# Exploring a minibinder for a Caldimonas LolA-related protein

The target, a LolA-related protein from Caldimonas: MRFVRTACLLMALSSMAGSSLAWSVTELQHLLLAQPKRAIPFEEVRESPWLVTPRISRGTLHTSARGLEKRTIEPRSETWRLLDDRLEWSSSDGQPVRRVLYADAPAIAALAIALRRTVMGELKALQGDFHIEVEGNASLWNARLRPRHPDVARSLDLIELQGSQSRLQVIIVHERSGERSTIRLQY

The starting 90-residue minibinder: NKLTAEQLEKIEELKEELKELKKEYLEAKEKGLGKEILKDPKFKKKNKKIEENLFDFFQDIALEVLDEENQKIVEEFKEFLAKTISDIYN

Predicted complex (target, then binder):
Amino acid sequence: MRFVRTACLLMALSSMAGSSLAWSVTELQHLLLAQPKRAIPFEEVRESPWLVTPRISRGTLHTSARGLEKRTIEPRSETWRLLDDRLEWSSSDGQPVRRVLYADAPAIAALAIALRRTVMGELKALQGDFHIEVEGNASLWNARLRPRHPDVARSLDLIELQGSQSRLQVIIVHERSGERSTIRLQY
Amino acid sequence: NKLTAEQLEKIEELKEELKELKKEYLEAKEKGLGKEILKDPKFKKKNKKIEENLFDFFQDIALEVLDEENQKIVEEFKEFLAKTISDIYN
């Protein structure tokens, strides 16, 4: 009976630790907000059903009070600005700046806002637009963001986040088309 | 918004480029050279150029707010691309 009781207690503690202590969005947000916001190098791997070899790009994420800039330098120089009310695109080759207002494009808006909020550690602000599941613990955590709105879900399947401690390390964007973007943050 | 006449023409042009690549593959496969052509530098270069043209097209429309009819055109184009590549490589 001592042998059986000990085994049952260990299984019970293991079960409770695994299931009842899953991270909340609030707890993950507090952890992420401790991270300084600055220029973060990244590598992005784009996979598509029509690509034989994944496309790799590199650059830097810049955060500020105005939003998030994703500055790609390889293979082509371009900047995406994820601002408060719009998404902007520019390149170094003299093309005009291109813009779309979030109010005009709900699906584009949802992705841009999710990426911006995620990089800035503001996960609770996304709960109105995304169902968020958080798993793991402080040393190794992940989150899955599924769009709530049908207009968004038609093009965006899932955003996955992975990280450790205060550092968001990986962002994976799954599109309904079967395209996938993996952004690795290189602190 | 709607795709421009130029953008619609570009979709058809890109479809034809990929169909020609698939035809080249199928002709080689019929001769028992299906694995060899996938390793051929000339074939790889054609595929790579088509992929770069596809990226340029999707970049061109990335911020377009398309109406339902034109969004379906883009979705069907992506389905065509995926199917055609799968027929060559899978």

The binder's third and fourth helices face a site built largely from strands and loops. One target loop presents Pro49, Trp50, Leu51 and Val52. Nearby target strands carry hydrophobic Trp80, Leu87, Trp89 and Val100, along with charged Arg55, Glu78, Arg98 and Glu179.

All structures and binding effects here are inferred by computation, not observed. Each mutant is compared with the working design, the best so far.

## E52Y and Y89F

Binder Glu52 forms salt bridges with target Arg55 and Arg76, and binder Tyr89 rests on target Val52. Do E52Y and Y89F make a better or worse binder?

A worse one, by prediction. Phe89 still meets target Val52, but Tyr52 only grazes Arg55. Losing both salt bridges is a plausible cause.

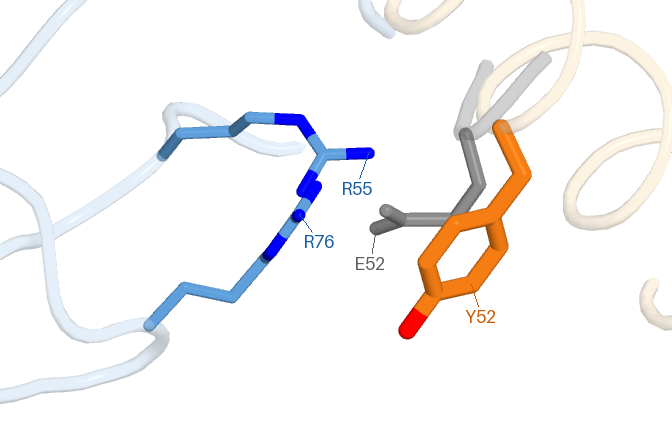
E52Y beside target Arg55 and Arg76, with the old side chain gray, the new one orange and target residues blue. The close-ups each come from a single predicted structure, whose polar contacts are dashed; the text goes by what most predictions agree on, which may be fewer bonds.

## L54A and K78R

Binder Leu54 lies against target Trp50, and binder Lys78 pairs with target Glu179. With L54A and K78R, is binding stronger or weaker?

Predicted binding is stronger, and this becomes the working design. Ala54 still touches Trp50, while Arg78 keeps the salt bridge and also reaches target Ser177. Binder Glu51 and Ile85 gain packing against target Val52. Arginine's broader tip may help, or alanine may let the helices settle closer.

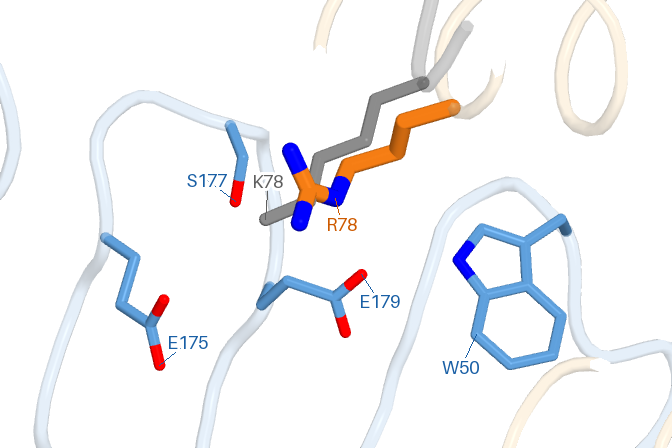
K78R with target Trp50, Ser177 and Glu179.

## Q59E and D60L

Binder Gln59 hydrogen-bonds to target Glu78, while binder Asp60 holds target Arg98 through a salt bridge and a backbone hydrogen bond. How do Q59E and D60L alter recognition?

Modelled recognition is about the same, so the working design stays. Glu59 brings negative charge near Glu78 but touches target Trp80, and Leu60 lies against target Trp89 and Arg98. Added packing may offset the poorer electrostatics.

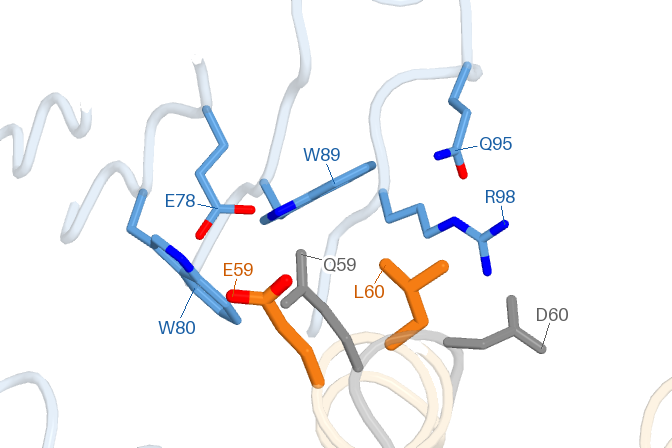
Q59E and D60L with target Glu78, Trp80, Trp89 and Arg98.

## F55P, V65I and A82V

Binder Phe55, Val65 and Ala82 touch target Arg55, Asp104 and Pro49, respectively. Do F55P, V65I and A82V weaken binding?

Yes, the prediction is far weaker. All three keep their partners, and Pro55 and Val82 also reach target Trp50, but binder Ile85 loses target Val52. Proline, lacking a backbone amide hydrogen, may distort the third helix.

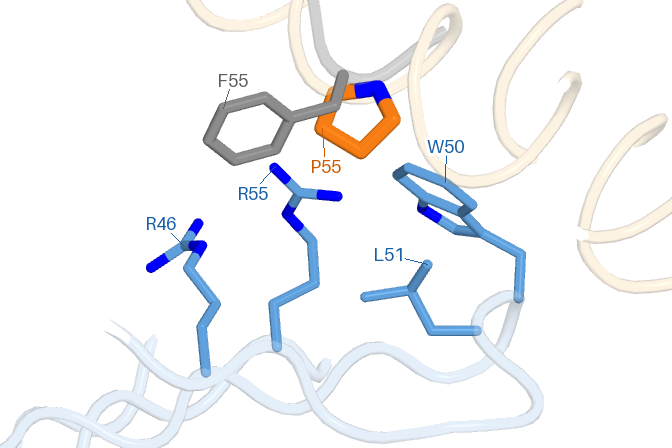
F55P with target Trp50, Leu51 and Arg55.

## F55M and A82Y

Binder Phe55 leans on target Arg55, and binder Ala82 on target Pro49. Is binding preserved, improved or reduced following F55M and A82Y?

Computed binding is reduced, despite a new salt bridge from binder Glu51 to target Arg55. Met55 shifts to target Trp50 and Leu51, while Tyr82 stays on Pro49. The arginine may prefer an aromatic neighbour, or tyrosine may be too bulky.

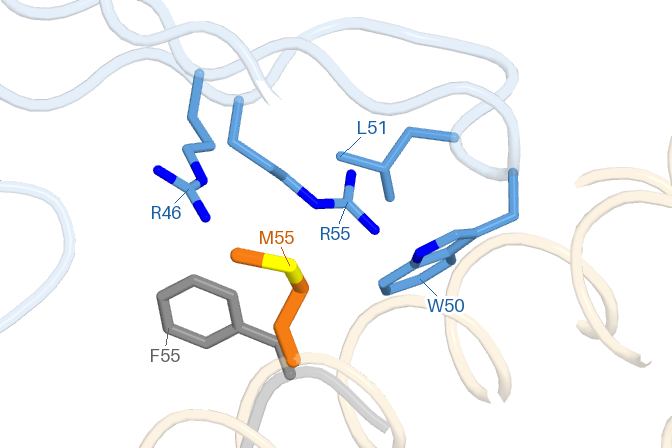
F55M with target Trp50, Leu51 and Arg55.

## V65K and A82L

Binder Val65, in a loop, contacts target Asp104, and binder Ala82 meets target Pro49. Would V65K and A82L give a better or worse binder?

A much worse one is predicted. Lys65 merely brushes Asp104 and its neighbours, forming no salt bridge. Leu82 adds contact with target Trp50, while binder Leu63 loses target Leu87 and Arg99. Either larger side chain could disturb the fit.

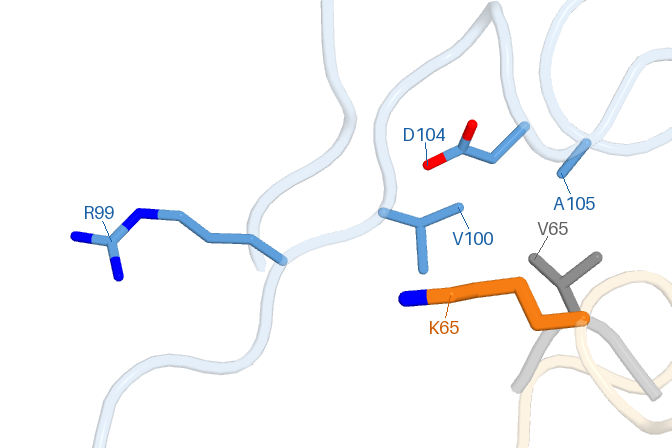
V65K with target Arg99, Val100 and Asp104.

## E51V and V65M

Binder Glu51 touches target Leu51 and Val52 and hydrogen-bonds to the latter's backbone, while binder Val65 adjoins target Asp104. Is binding stronger or weaker with E51V and V65M?

It is predicted to be much weaker, and no reliable bound arrangement emerges. Valine's side chain cannot make that hydrogen bond, which may contribute.

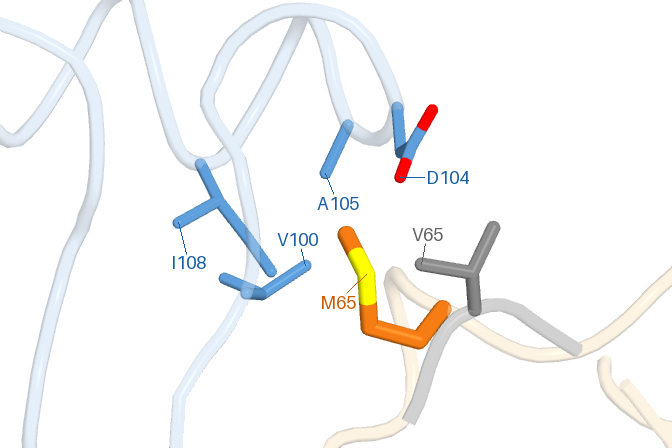
V65M laid onto the working design's pose, near target Val100, Asp104 and Ile108.

## E51N, F55G and A62E

Binder Glu51 grips the target's Val52 backbone, Phe55 covers target Arg55, and Ala62 skims target Trp80 and Ile108. What do E51N, F55G and A62E do to recognition?

Predicted recognition worsens sharply, leaving the binder's placement uncertain. Each substitution is suspect: asparagine has less reach, glycine destabilises helices, and glutamate would put charge beside hydrophobic residues.

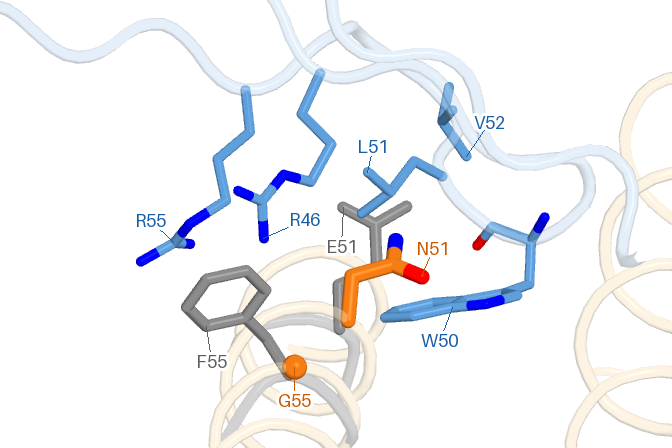
E51N and F55G laid onto the working design's pose, near target Leu51, Val52 and Arg55.

## N47A and L81F

Binder Asn47 grazes target Val52, and binder Leu81 sits against target Trp50. Do N47A and L81F make this a weaker binder?

Yes, according to the prediction. Ala47 makes no lasting contact, and Phe81 stays on Trp50. Farther away, binder Leu63 trades target Leu87 and Arg99 for Trp89, and binder Glu64 pairs with target Arg98. The larger ring may shift how the binder sits.

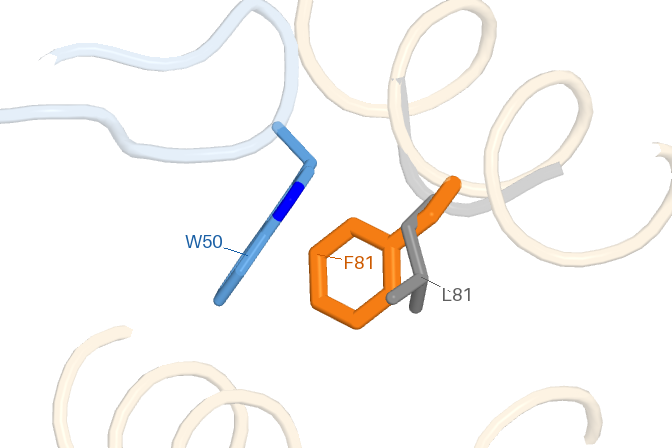
L81F with target Trp50.

## E51L, Q59H and L63K

Binder Glu51 and Gln59 hydrogen-bond to target Val52 and Glu78, respectively. Binder Leu63 nestles among target Trp80, Leu87, Arg98, Arg99 and Val100. Is binding preserved, improved or reduced after E51L, Q59H and L63K?

Modelled binding is greatly reduced, with no dependable docking position. Lysine probably suits a hydrophobic patch edged by arginines poorly, and Leu51 in the binder cannot supply glutamate's hydrogen bond.

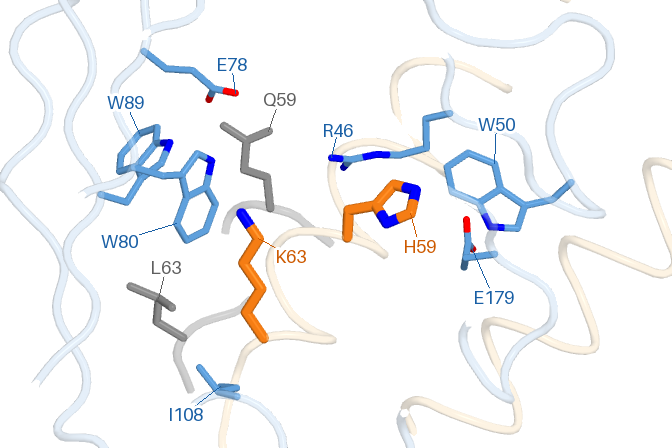
L63K and Q59H laid onto the working design's pose, near target Glu78, Trp80 and Trp89.

## D60W and L81V

Binder Asp60 pairs with target Arg98, and binder Leu81 contacts target Trp50. Is the D60W and L81V mutant better or worse?

Far worse, as computed. Trp60 keeps the backbone hydrogen bond but replaces the salt bridge with packing. Val81 still touches Trp50, while binder Ile85 loses target Val52. Since the earlier D60L mutant loses that salt bridge and stays comparable, tryptophan's bulk or valine's shorter reach seems likelier to blame.

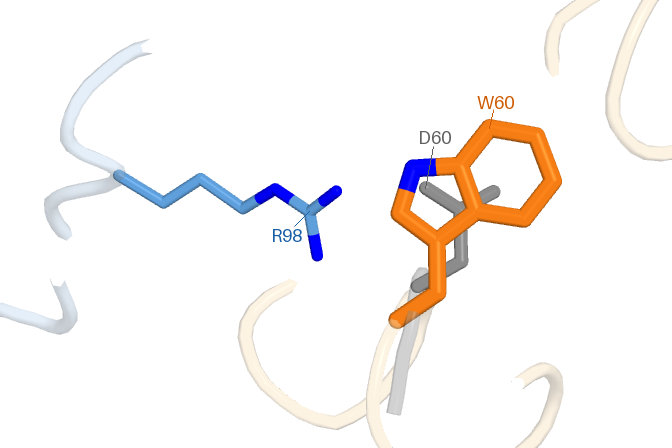
D60W with target Arg98.

## A54L, R78K and A82E

Binder Ala54 touches target Trp50, Arg78 meets target Ser177 and Glu179, and Ala82 touches target Pro49. Would A54L, R78K and A82E strengthen or weaken binding?

They are predicted to weaken it. Leu54 and Glu82 keep their partners, but Lys78 retains only Glu179, and binder Glu51 and Ile85 lose packing against target Val52. Undoing the earlier gains could explain this, so glutamate's own effect is unclear.

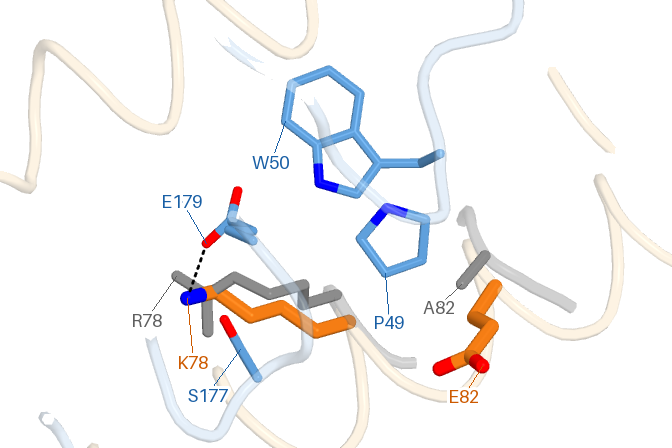
R78K and A82E with target Pro49, Ser177 and Glu179.

## A54V, L63P and V65P

Binder Ala54 meets target Trp50, Leu63 fills the patch around target Trp80, and Val65 touches target Asp104. How do A54V, L63P and V65P affect recognition?

Computed recognition deteriorates greatly. Val54 stays on Trp50, but Pro63 keeps only target Arg98, and Pro65 moves to target Val100. Lost hydrophobic packing and a constrained backbone are both plausible causes.

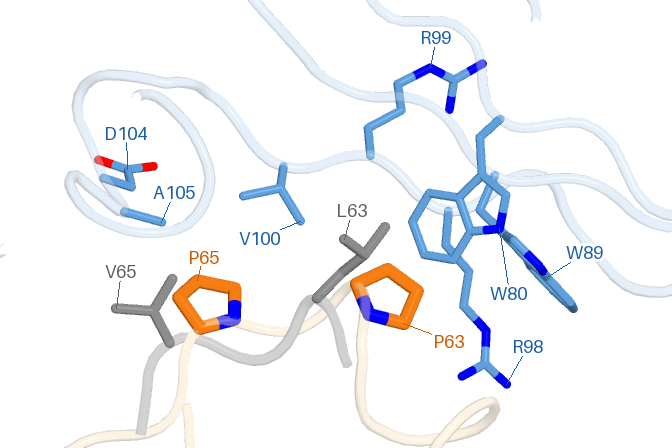
L63P and V65P with target Trp80, Arg98, Val100 and Asp104.

## K48D and L81F

Binder Lys48 has no persistent target contact, while binder Leu81 rests on target Trp50. Do K48D and L81F weaken binding?

Yes, weaker binding is expected. Asp48 also makes no lasting contact, Phe81 stays on Trp50, and binder Leu63 and Glu64 rearrange as in the earlier L81F mutant. The repetition points toward phenylalanine, though it is never tested alone.

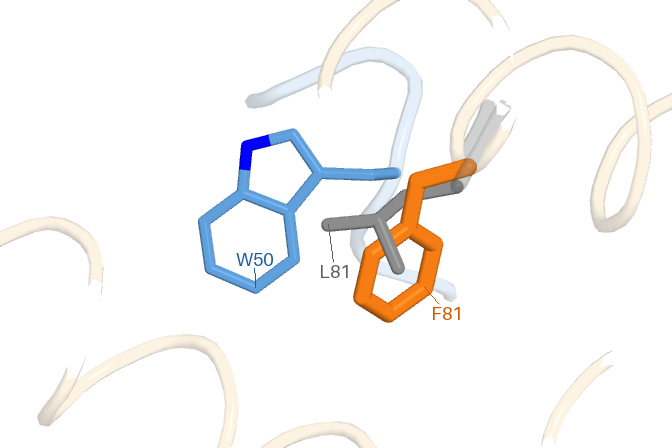
L81F against target Trp50.

## N47L, L63V and Y89V

Binder Asn47 skims target Val52, Tyr89 presses against it, and Leu63 occupies the patch around target Trp80. Is binding preserved, improved or reduced with N47L, L63V and Y89V?

The prediction is reduced binding. Leu47 and Val89 only brush Val52, and Val63 no longer reaches target Leu87 or Arg99. The valines appear too short to maintain the packing.

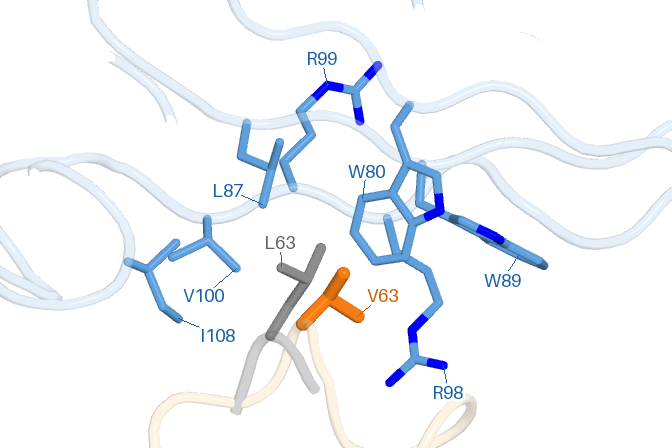
L63V with target Trp80, Leu87, Arg98 and Val100.

## D56E and Y89E

Binder Asp56 forms a salt bridge with target Arg76, and binder Tyr89 covers target Val52. Do D56E and Y89E make a better or worse binder?

A far worse one in the model. Glu56 keeps the charge but loses the salt bridge, suggesting that length matters. Glu89 still touches Val52, probably an unfavourable neighbour for a carboxylate. Binder Gln59 also loses its hydrogen bond to target Glu78.

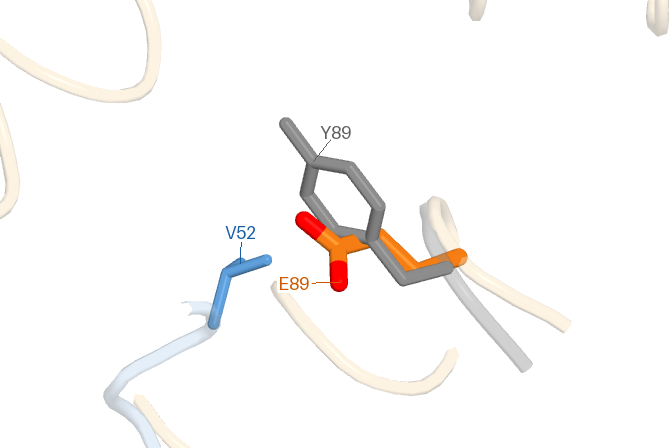
Y89E with target Val52.

## I61A, A62F and E79K

Binder Ile61 and Glu79 make no sustained target contact, and Ala62 only skims target Trp80 and Ile108. With I61A, A62F and E79K, is binding stronger or weaker?

Predicted binding is stronger, making this the working design. Phe62 fits against target Trp80, Leu87 and Ile108, while Ala61 and Lys79 stay off the interface. Binder Gln59 and Leu63 gain target Trp80 and Trp89, respectively, although the hydrogen bonds from binder Gln59 and Asp60 disappear. Filling hydrophobic space is the likely benefit, but the other two substitutions could contribute indirectly.

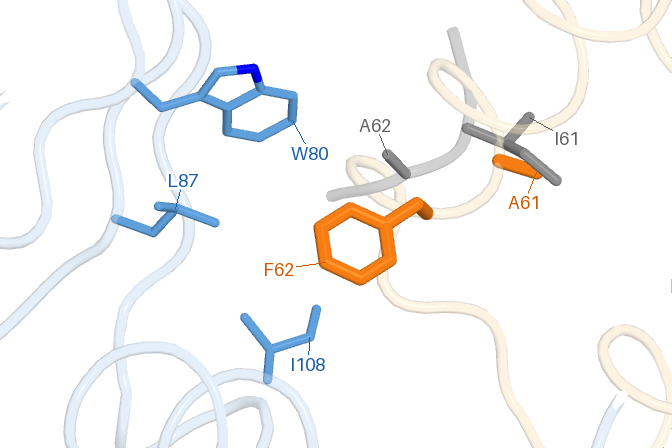
A62F and I61A with target Trp80, Leu87 and Ile108.

## E51L and L81F

Binder Glu51 touches target Leu51 and hydrogen-bonds to the target's Val52 backbone, while binder Leu81 contacts target Trp50. How do E51L and L81F change recognition?

Modelled recognition worsens greatly. The binder's new Leu51 meets target Trp50 and Val52 without the hydrogen bond. Phe81 stays on Trp50, but binder Ile85 loses it. The drop exceeds those of the other L81F mutants, suggesting that the hydrogen bond matters.

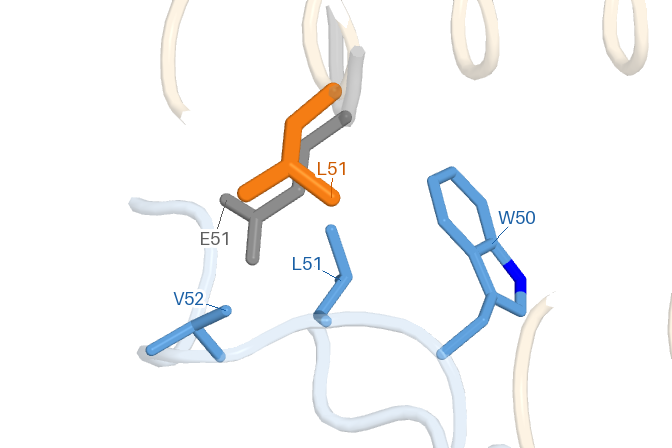
E51L with target Trp50, Leu51 and Val52.

## What this target wants

The best design carries L54A, I61A, A62F, K78R and E79K. It has a confidently modelled interface and is predicted to bind better than the start.

Its sequence: NKLTAEQLEKIEELKEELKELKKEYLEAKEKGLGKEILKDPKFKKKNKKIEENAFDFFQDAFLEVLDEENQKIVEEFRKFLAKTISDIYN

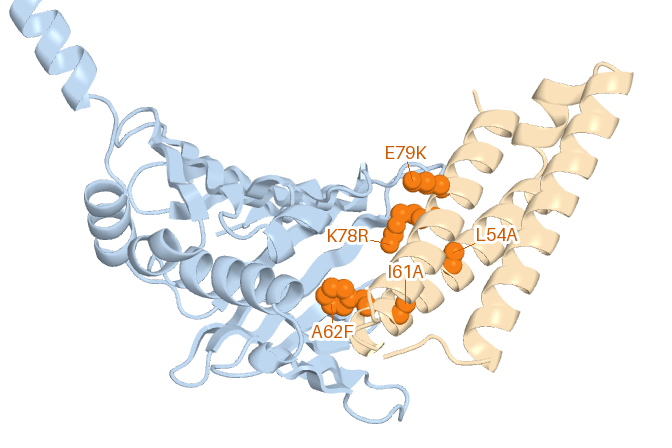
The whole final complex, with the target pale blue, the binder pale orange and side chains that differ from the start as orange spheres.

The predictions favor hydrophobic coverage of two regions, though every mutant combines substitutions and individual preferences remain inferences. Around target Pro49, Trp50 and Val52, they favor small binder residues at 54 and 82, with Phe58, Leu81, Ile85 and Tyr89 supplying the larger surfaces. Around target Trp80, they favor an aromatic ring at binder position 62, leucine at 63 and compact valine at 65.

Among the polar contacts, they favor binder Glu51 for the target's Val52 backbone, Asp56 for target Arg76, and Arg78 for target Ser177 and Glu179. Binder Phe55 suits target Arg55. Binder Glu52 also seems worth keeping, although its starting salt bridges are not evident in the final model. Positions 59 and 60 appear more adaptable.

The predictions argue against helix-breaking residues in the third helix, charge at binder positions 62, 63 or 89, a shorter side chain at 63, extra bulk at 82, and replacing Glu51, Val65 or Leu81.